Engineer: The target is a bacterial polymerase beta nucleotidyltransferase domain-containing protein: MTNEKLIEQNIKVQDLPPEKRVKEEIRKVCARLDADLRGYKIVLFGSRGVGDAGERSDFDVGVLGESPLPLKTFYKMEDLFEEIETLYRIDWVDLNLTSTEFRREAMKKMEVLYG

The starting minibinder is: RVFRVRTRADAEAFLRLYLAKAQARAPGATVALSQLEPNHLMASVRLGEREVSARARYSPRWKEWRVNLFAGSDLPAPPELRGVLEEAGDEMNQ

Analyst: All structures and binding changes here are computed predictions, not measurements.

Engineer: The first mutant is E to D at position 64, on binder strand 5, where the glutamate lies against target R89 and forms a salt bridge with it. Is this expected to enhance or reduce affinity?

Analyst: It is expected to do neither, so the starting design remains the parent. D64 keeps the salt bridge without the packing, while binder R55 gains contact with target Y75 and binder N68 hydrogen-bonds to the backbone of target W92. A shorter acid seems adequate here.

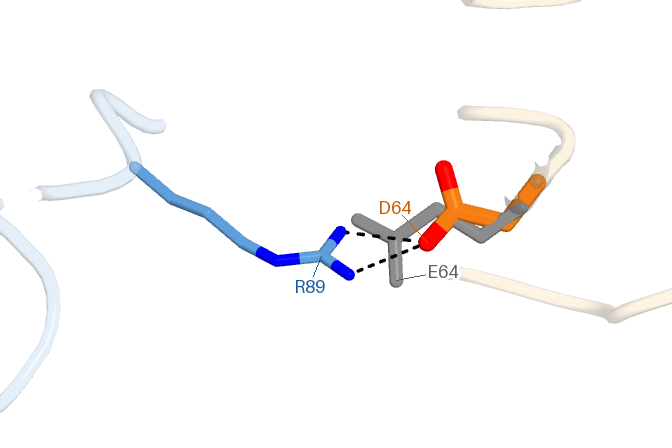
E to D at position 64 beside target R89, with the old side chain gray, the new one orange and target residues blue. Throughout, dashed lines are the polar contacts of just the one model drawn; the discussion ignores those that don't recur across predictions.

Engineer: Take two loop mutations, W to N at position 62 and D to S at position 74. W62 rests against target L87, Y88 and R89, while D74 has no consistent partner. Does this mutant gain or lose affinity?

Analyst: It loses a great deal of predicted affinity, and the parent stays. The binder can no longer be placed reliably on the target. Losing the large ring is the likelier cause, though this pair cannot separate the two mutations.

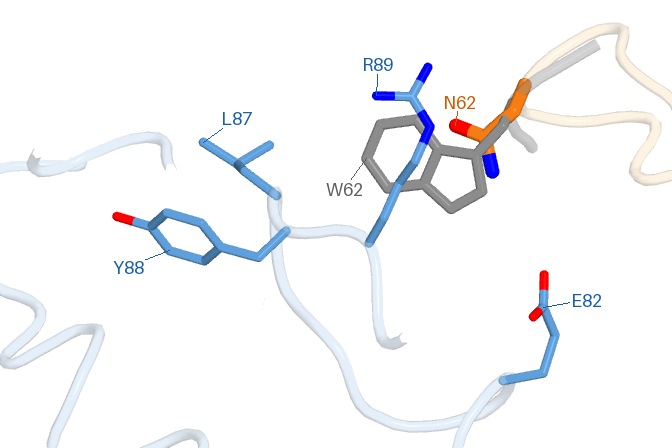
W to N at position 62, overlaid on the parent's pose, with target E82, L87, Y88 and R89.

Engineer: How would you classify W to Q at position 62 alone, facing that same target loop: enhancing, neutral or detrimental?

Analyst: Strongly detrimental in the prediction, again with no dependable binding arrangement, so W62 stays. Both amide replacements fare badly, which suggests that the target loop from L87 to R89 needs a broad surface such as the indole ring to lie against.

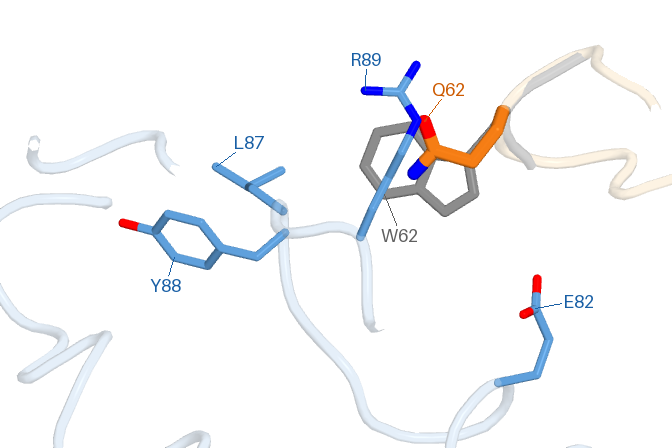
W to Q at position 62, overlaid on the parent's pose, with target E82, L87, Y88 and R89.

Engineer: On binder helix 2, E86 only grazes target T98 and S99. What is the net effect of E to D at position 86?

Analyst: A net gain in predicted binding, and this mutant becomes the parent. D86 makes only a glancing contact with target S99, so the contacts do not explain the gain.

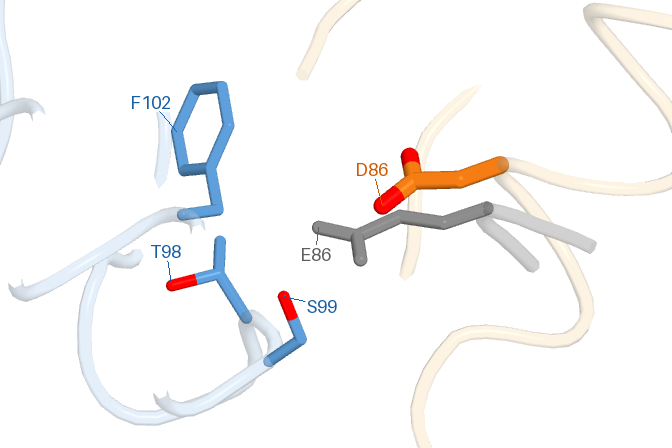
E to D at position 86, with target T98, S99 and F102.

Engineer: Binder R55, on strand 4, touches target Y75 and pairs with target E78. Binder F70, on strand 5, sits against target L71, F74 and Y75. Does R to V at position 55, with F to H at position 70, compromise binding?

Analyst: No, it is predicted to match the parent, which is retained. V55 still meets Y75, H70 keeps the phenylalanine's partners, and binder N68 gains a hydrogen bond to the backbone of target W92. The salt bridge from position 55 appears dispensable, at least in this combination.

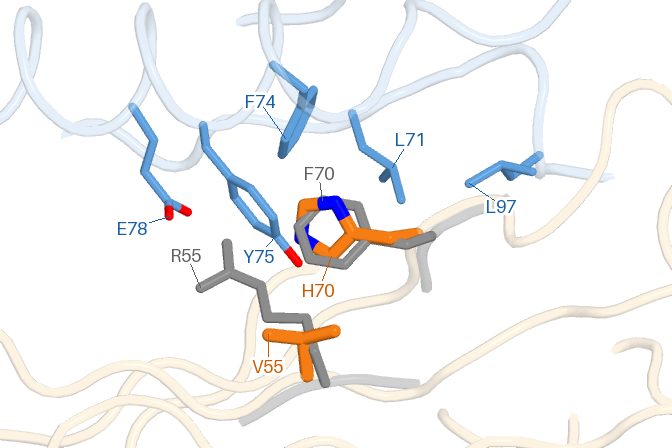
R to V at position 55 and F to H at position 70, with target L71, F74, Y75, E78 and L97.

Engineer: Binder H40, on strand 3, leans on target Y75 and hydrogen-bonds to it. Should H to I at position 40 enhance or reduce affinity?

Analyst: It is expected to reduce it, so H40 stays. The mutant's placement on the target becomes uncertain. Isoleucine offers neither a flat ring nor a side-chain hydrogen bond, so hydrophobic bulk alone is probably a poor match for this tyrosine.

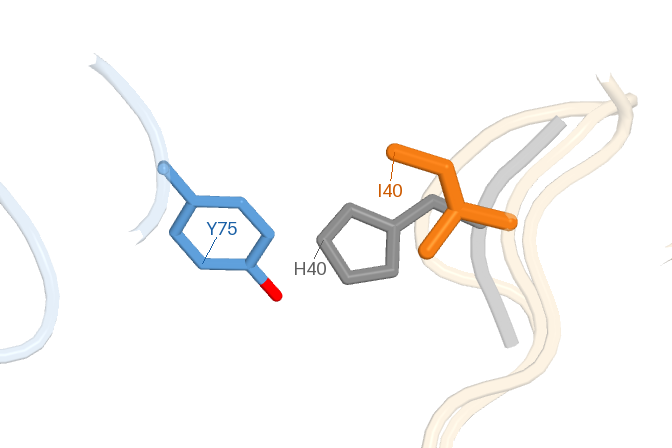
H to I at position 40, with target Y75.

Engineer: Now pair R to F at position 55 with A to V at position 71. R55 contacts target Y75 and E78, and A71, on strand 5, nestles against target P68 and L97. Is affinity gained or lost?

Analyst: The mutant loses predicted affinity and is set aside. F55 hardly reaches Y75, and V71 keeps L97 but not P68. Binder L69 also loses target L97, and binder F70 loses target Y75. The new shapes may disturb the neighboring packing, but either mutation could be responsible.

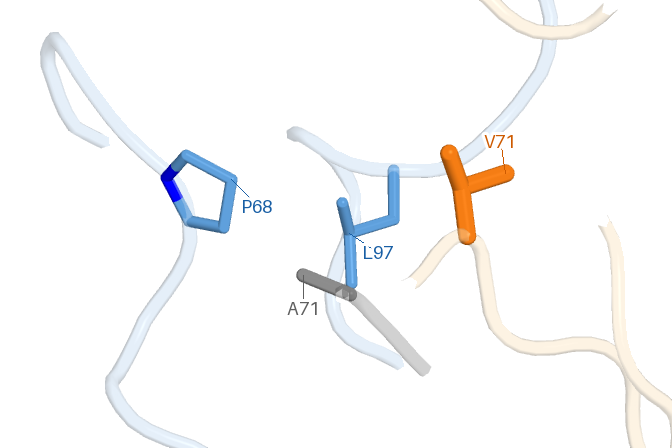
A to V at position 71, with target P68 and L97.

Engineer: Binder R82 sits in a loop with no lasting target contact. Is R to D at position 82 enhancing, neutral or detrimental?

Analyst: Enhancing, by prediction, and it joins D86 in the new parent. D82 fits against target S99 and hydrogen-bonds to both the backbone and side chain of target T100. Binder D86 now hydrogen-bonds to S99 too. A carboxylate can accept bonds from this loop's hydroxyl and backbone NH groups, which likely suits it better than arginine does.

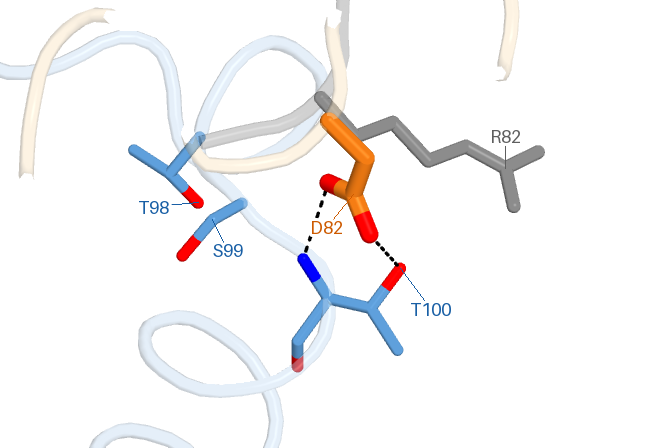
R to D at position 82, with target T98, S99 and T100.

Engineer: At the binder's N terminus, R1 lies against target F102. What is the net effect of R to K at position 1?

Analyst: A net loss in modelled binding, so R1 stays. K1 keeps both the positive charge and the contact with F102, leaving no evident explanation.

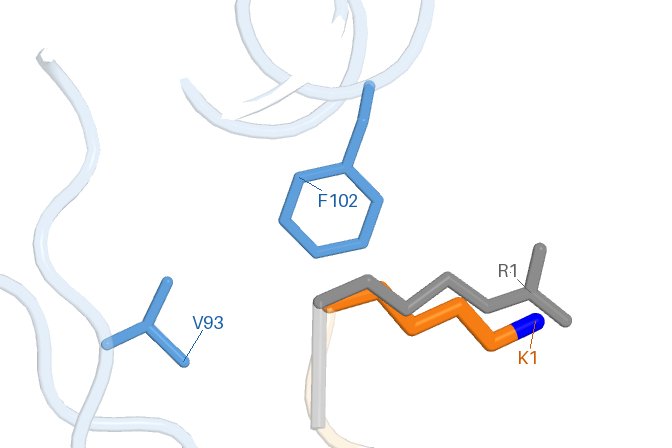
R to K at position 1, with target V93 and F102.

Engineer: Does R to V at position 1, replacing that same partner of target F102, compromise binding?

Analyst: No, predicted binding matches the parent, which carries on unchanged. V1 touches F102, although binder R66 loses a salt bridge to target E78. With valine tolerated and lysine disfavored, positive charge does not seem to be the deciding feature here.

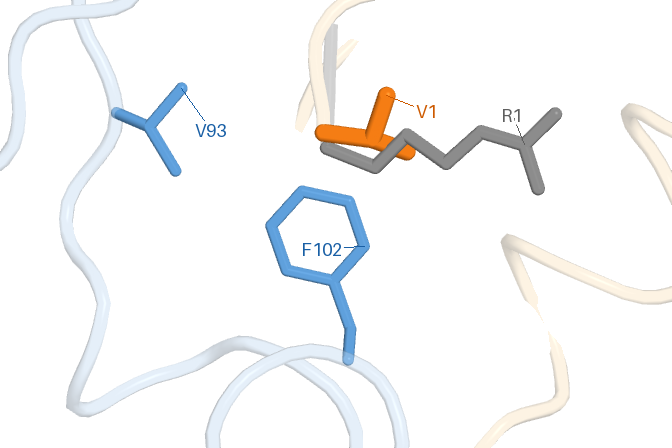
R to V at position 1, with target V93 and F102.

Engineer: Binder D86 hydrogen-bonds to target S99. Is D to G at position 86 expected to raise or lower affinity?

Analyst: It is expected to lower it, and D86 is kept. G86 has no stable contact with the target. The missing hydrogen bond is a plausible cause, and glycine may also loosen helix 2.

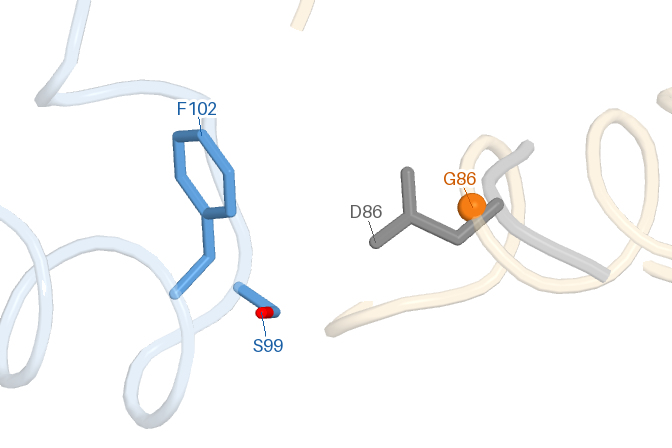
D to G at position 86, with target S99 and F102.

Engineer: Consider V to L at position 2 with R to K at position 61, both in loops. V2 touches target D91, and R61 hydrogen-bonds to the backbone of target E82, I84 and T86. Does the mutant gain or lose affinity?

Analyst: It gains predicted affinity, and both mutations enter the parent. L2 keeps D91 and also reaches target V93, while K61 holds the backbone bonds to E82 and I84 but drops T86. Leucine's extra hydrophobic reach could explain the gain, though neither mutation is seen alone.

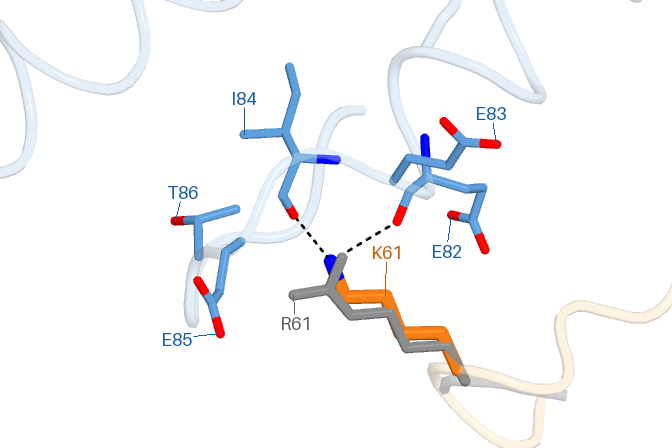
R to K at position 61, with target E82, E83, I84, E85 and T86.

Engineer: Binder R57, on strand 4, lies along target Y75 and forms salt bridges with target E78 and D79. Binder D82 holds target S99 and T100. How would you classify R to N at position 57 with D to E at position 82?

Analyst: Severely detrimental to predicted binding, so the parent stands. Binder E82 preserves the aspartate's contacts, but N57 only brushes target E78, and binder L2 loses target V93. That points toward the loss of arginine's reach and charge, without isolating it.

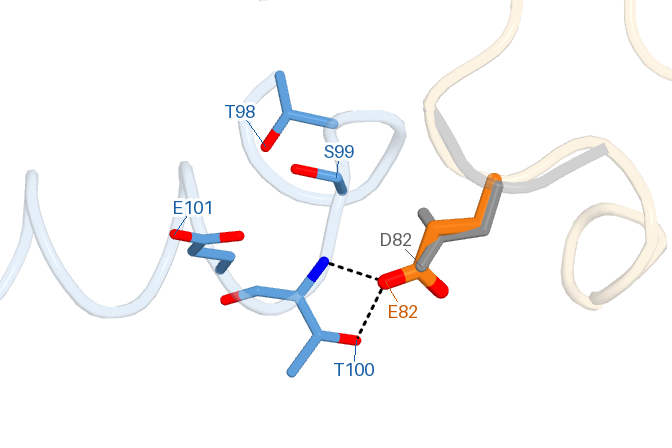
D to E at position 82, with target T98, S99, T100 and E101.

Engineer: What is the net effect of R to S at position 57 alone, replacing the partner of target Y75, E78 and D79?

Analyst: A net loss in computed binding, and R57 stays. S57 scarcely meets E78, binder H40 loses its hold on Y75, and binder L2 parts from target V93. A long cation apparently suits this acidic stretch of helix and may steady other contacts as well.

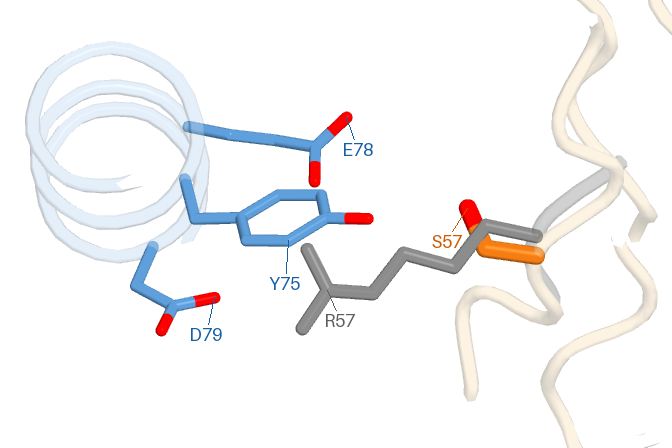
R to S at position 57, with target Y75, E78 and D79.

Engineer: Binder S53, on strand 4, has no regular target partner, and N68, on strand 5, just skims target F74. Does S to Q at position 53, with N to M at position 68, compromise binding?

Analyst: No, it is a predicted improvement, and this becomes the parent. Q53 still has no regular partner, while M68 settles against F74. Binder R55 loses its salt bridge to target E78. A flexible, nonpolar methionine beside an aromatic ring is a reasonable explanation, but the credit belongs to the pair.

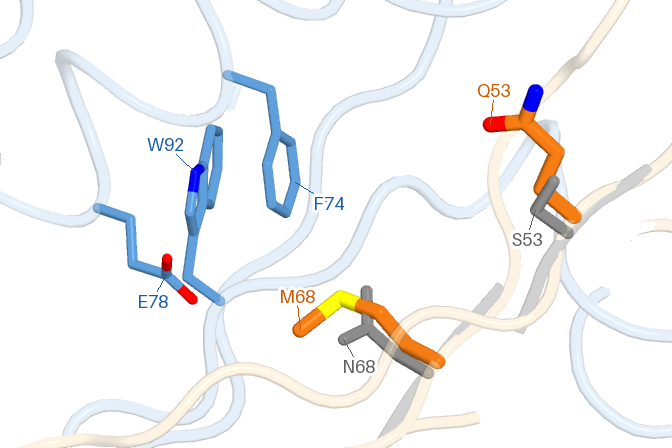
S to Q at position 53 and N to M at position 68, with target F74, E78 and W92.

Engineer: Binder R66, on strand 5, forms salt bridges with target E78 and E82. Should R to H at position 66 enhance or reduce affinity?

Analyst: It is expected to do neither, and R66 is retained. H66 hydrogen-bonds to E78 in place of the salt bridges. Binder L2 loses target D91 and V93, and binder E64 no longer lies against target R89. The contacts do not explain why these losses are tolerated.

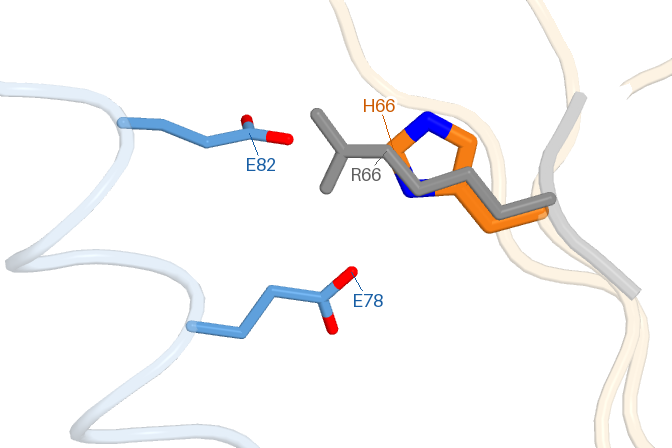
R to H at position 66, with target E78 and E82.

Engineer: With R66 still bridging to those glutamates and binder D86 bonded to target S99, does R to K at position 66 plus D to N at position 86 gain or lose affinity?

Analyst: It loses predicted affinity, so neither is adopted. K66 keeps both salt bridges, but N86 has no persistent contact. Packing also disappears between binder R1 and target F102, binder E64 and target R89, and binder D82 and target S99. Losing D86 would fit the glycine result, although the lysine may contribute.

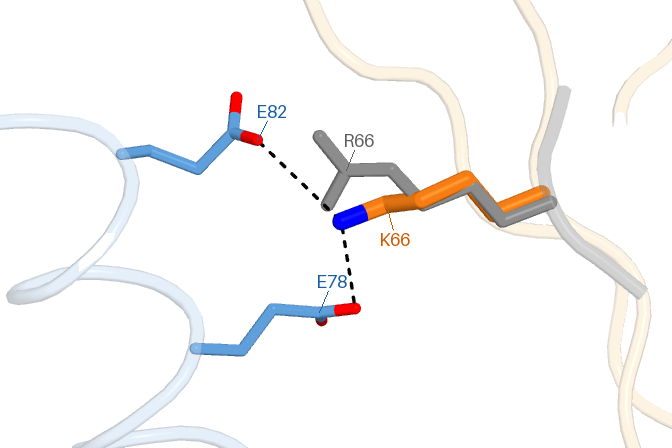
R to K at position 66, with target E78 and E82.

Engineer: Binder L69, on strand 5, is only in marginal contact with target L97. Is L to N at position 69 enhancing, neutral or detrimental?

Analyst: Neutral in the prediction, leaving the parent as it is. N69 rests against L97 with no clear benefit, which suggests that this position does not require a hydrophobic side chain.

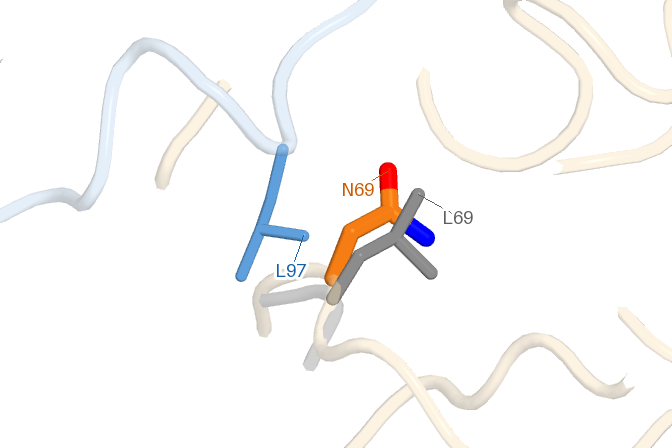
L to N at position 69, with target L97.

Engineer: Which design ranks best overall?

Analyst: The one carrying V to L at position 2, S to Q at position 53, R to K at position 61, N to M at position 68, R to D at position 82 and E to D at position 86. Its predicted binding is far better than the starting design's, and its interface is modelled with confidence.

Its sequence is: RLFRVRTRADAEAFLRLYLAKAQARAPGATVALSQLEPNHLMASVRLGEREVQARARYSPKWKEWRVMLFAGSDLPAPPELDGVLDEAGDEMNQ

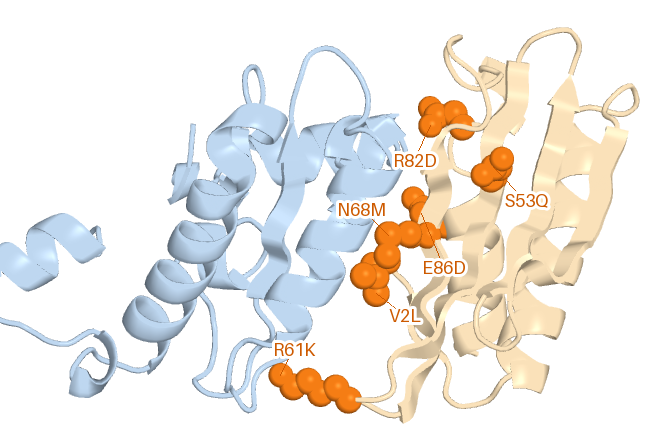
The whole final complex, with the target pale blue, the binder pale orange and side chains that differ from the start as orange spheres.

Engineer: What does this target want from a binder?

Analyst: The predictions favor a tryptophan at binder position 62 against target L87, Y88 and R89, a histidine at 40 bonded to target Y75, and an arginine at 57 reaching target E78 and D79. They also favor aspartates at binder positions 82 and 86, accepting hydrogen bonds from the target loop around S99 and T100. Single mutations support each of these choices.

Paired mutations give less direct support to a leucine at binder position 2 by target V93, a methionine at 68 by target F74, and a lysine at 61 along the target backbone. Binder F70 covers target L71, F74 and Y75, and binder R4 pairs with target D58 and D91, though no mutant probes R4. Positions 64, 66 and 69 each tolerate a substitution.

In the binder, the predictions argue against amides at 62, short neutral side chains at 57, isoleucine at 40, glycine at 86, lysine at 1, and phenylalanine at 55 combined with valine at 71.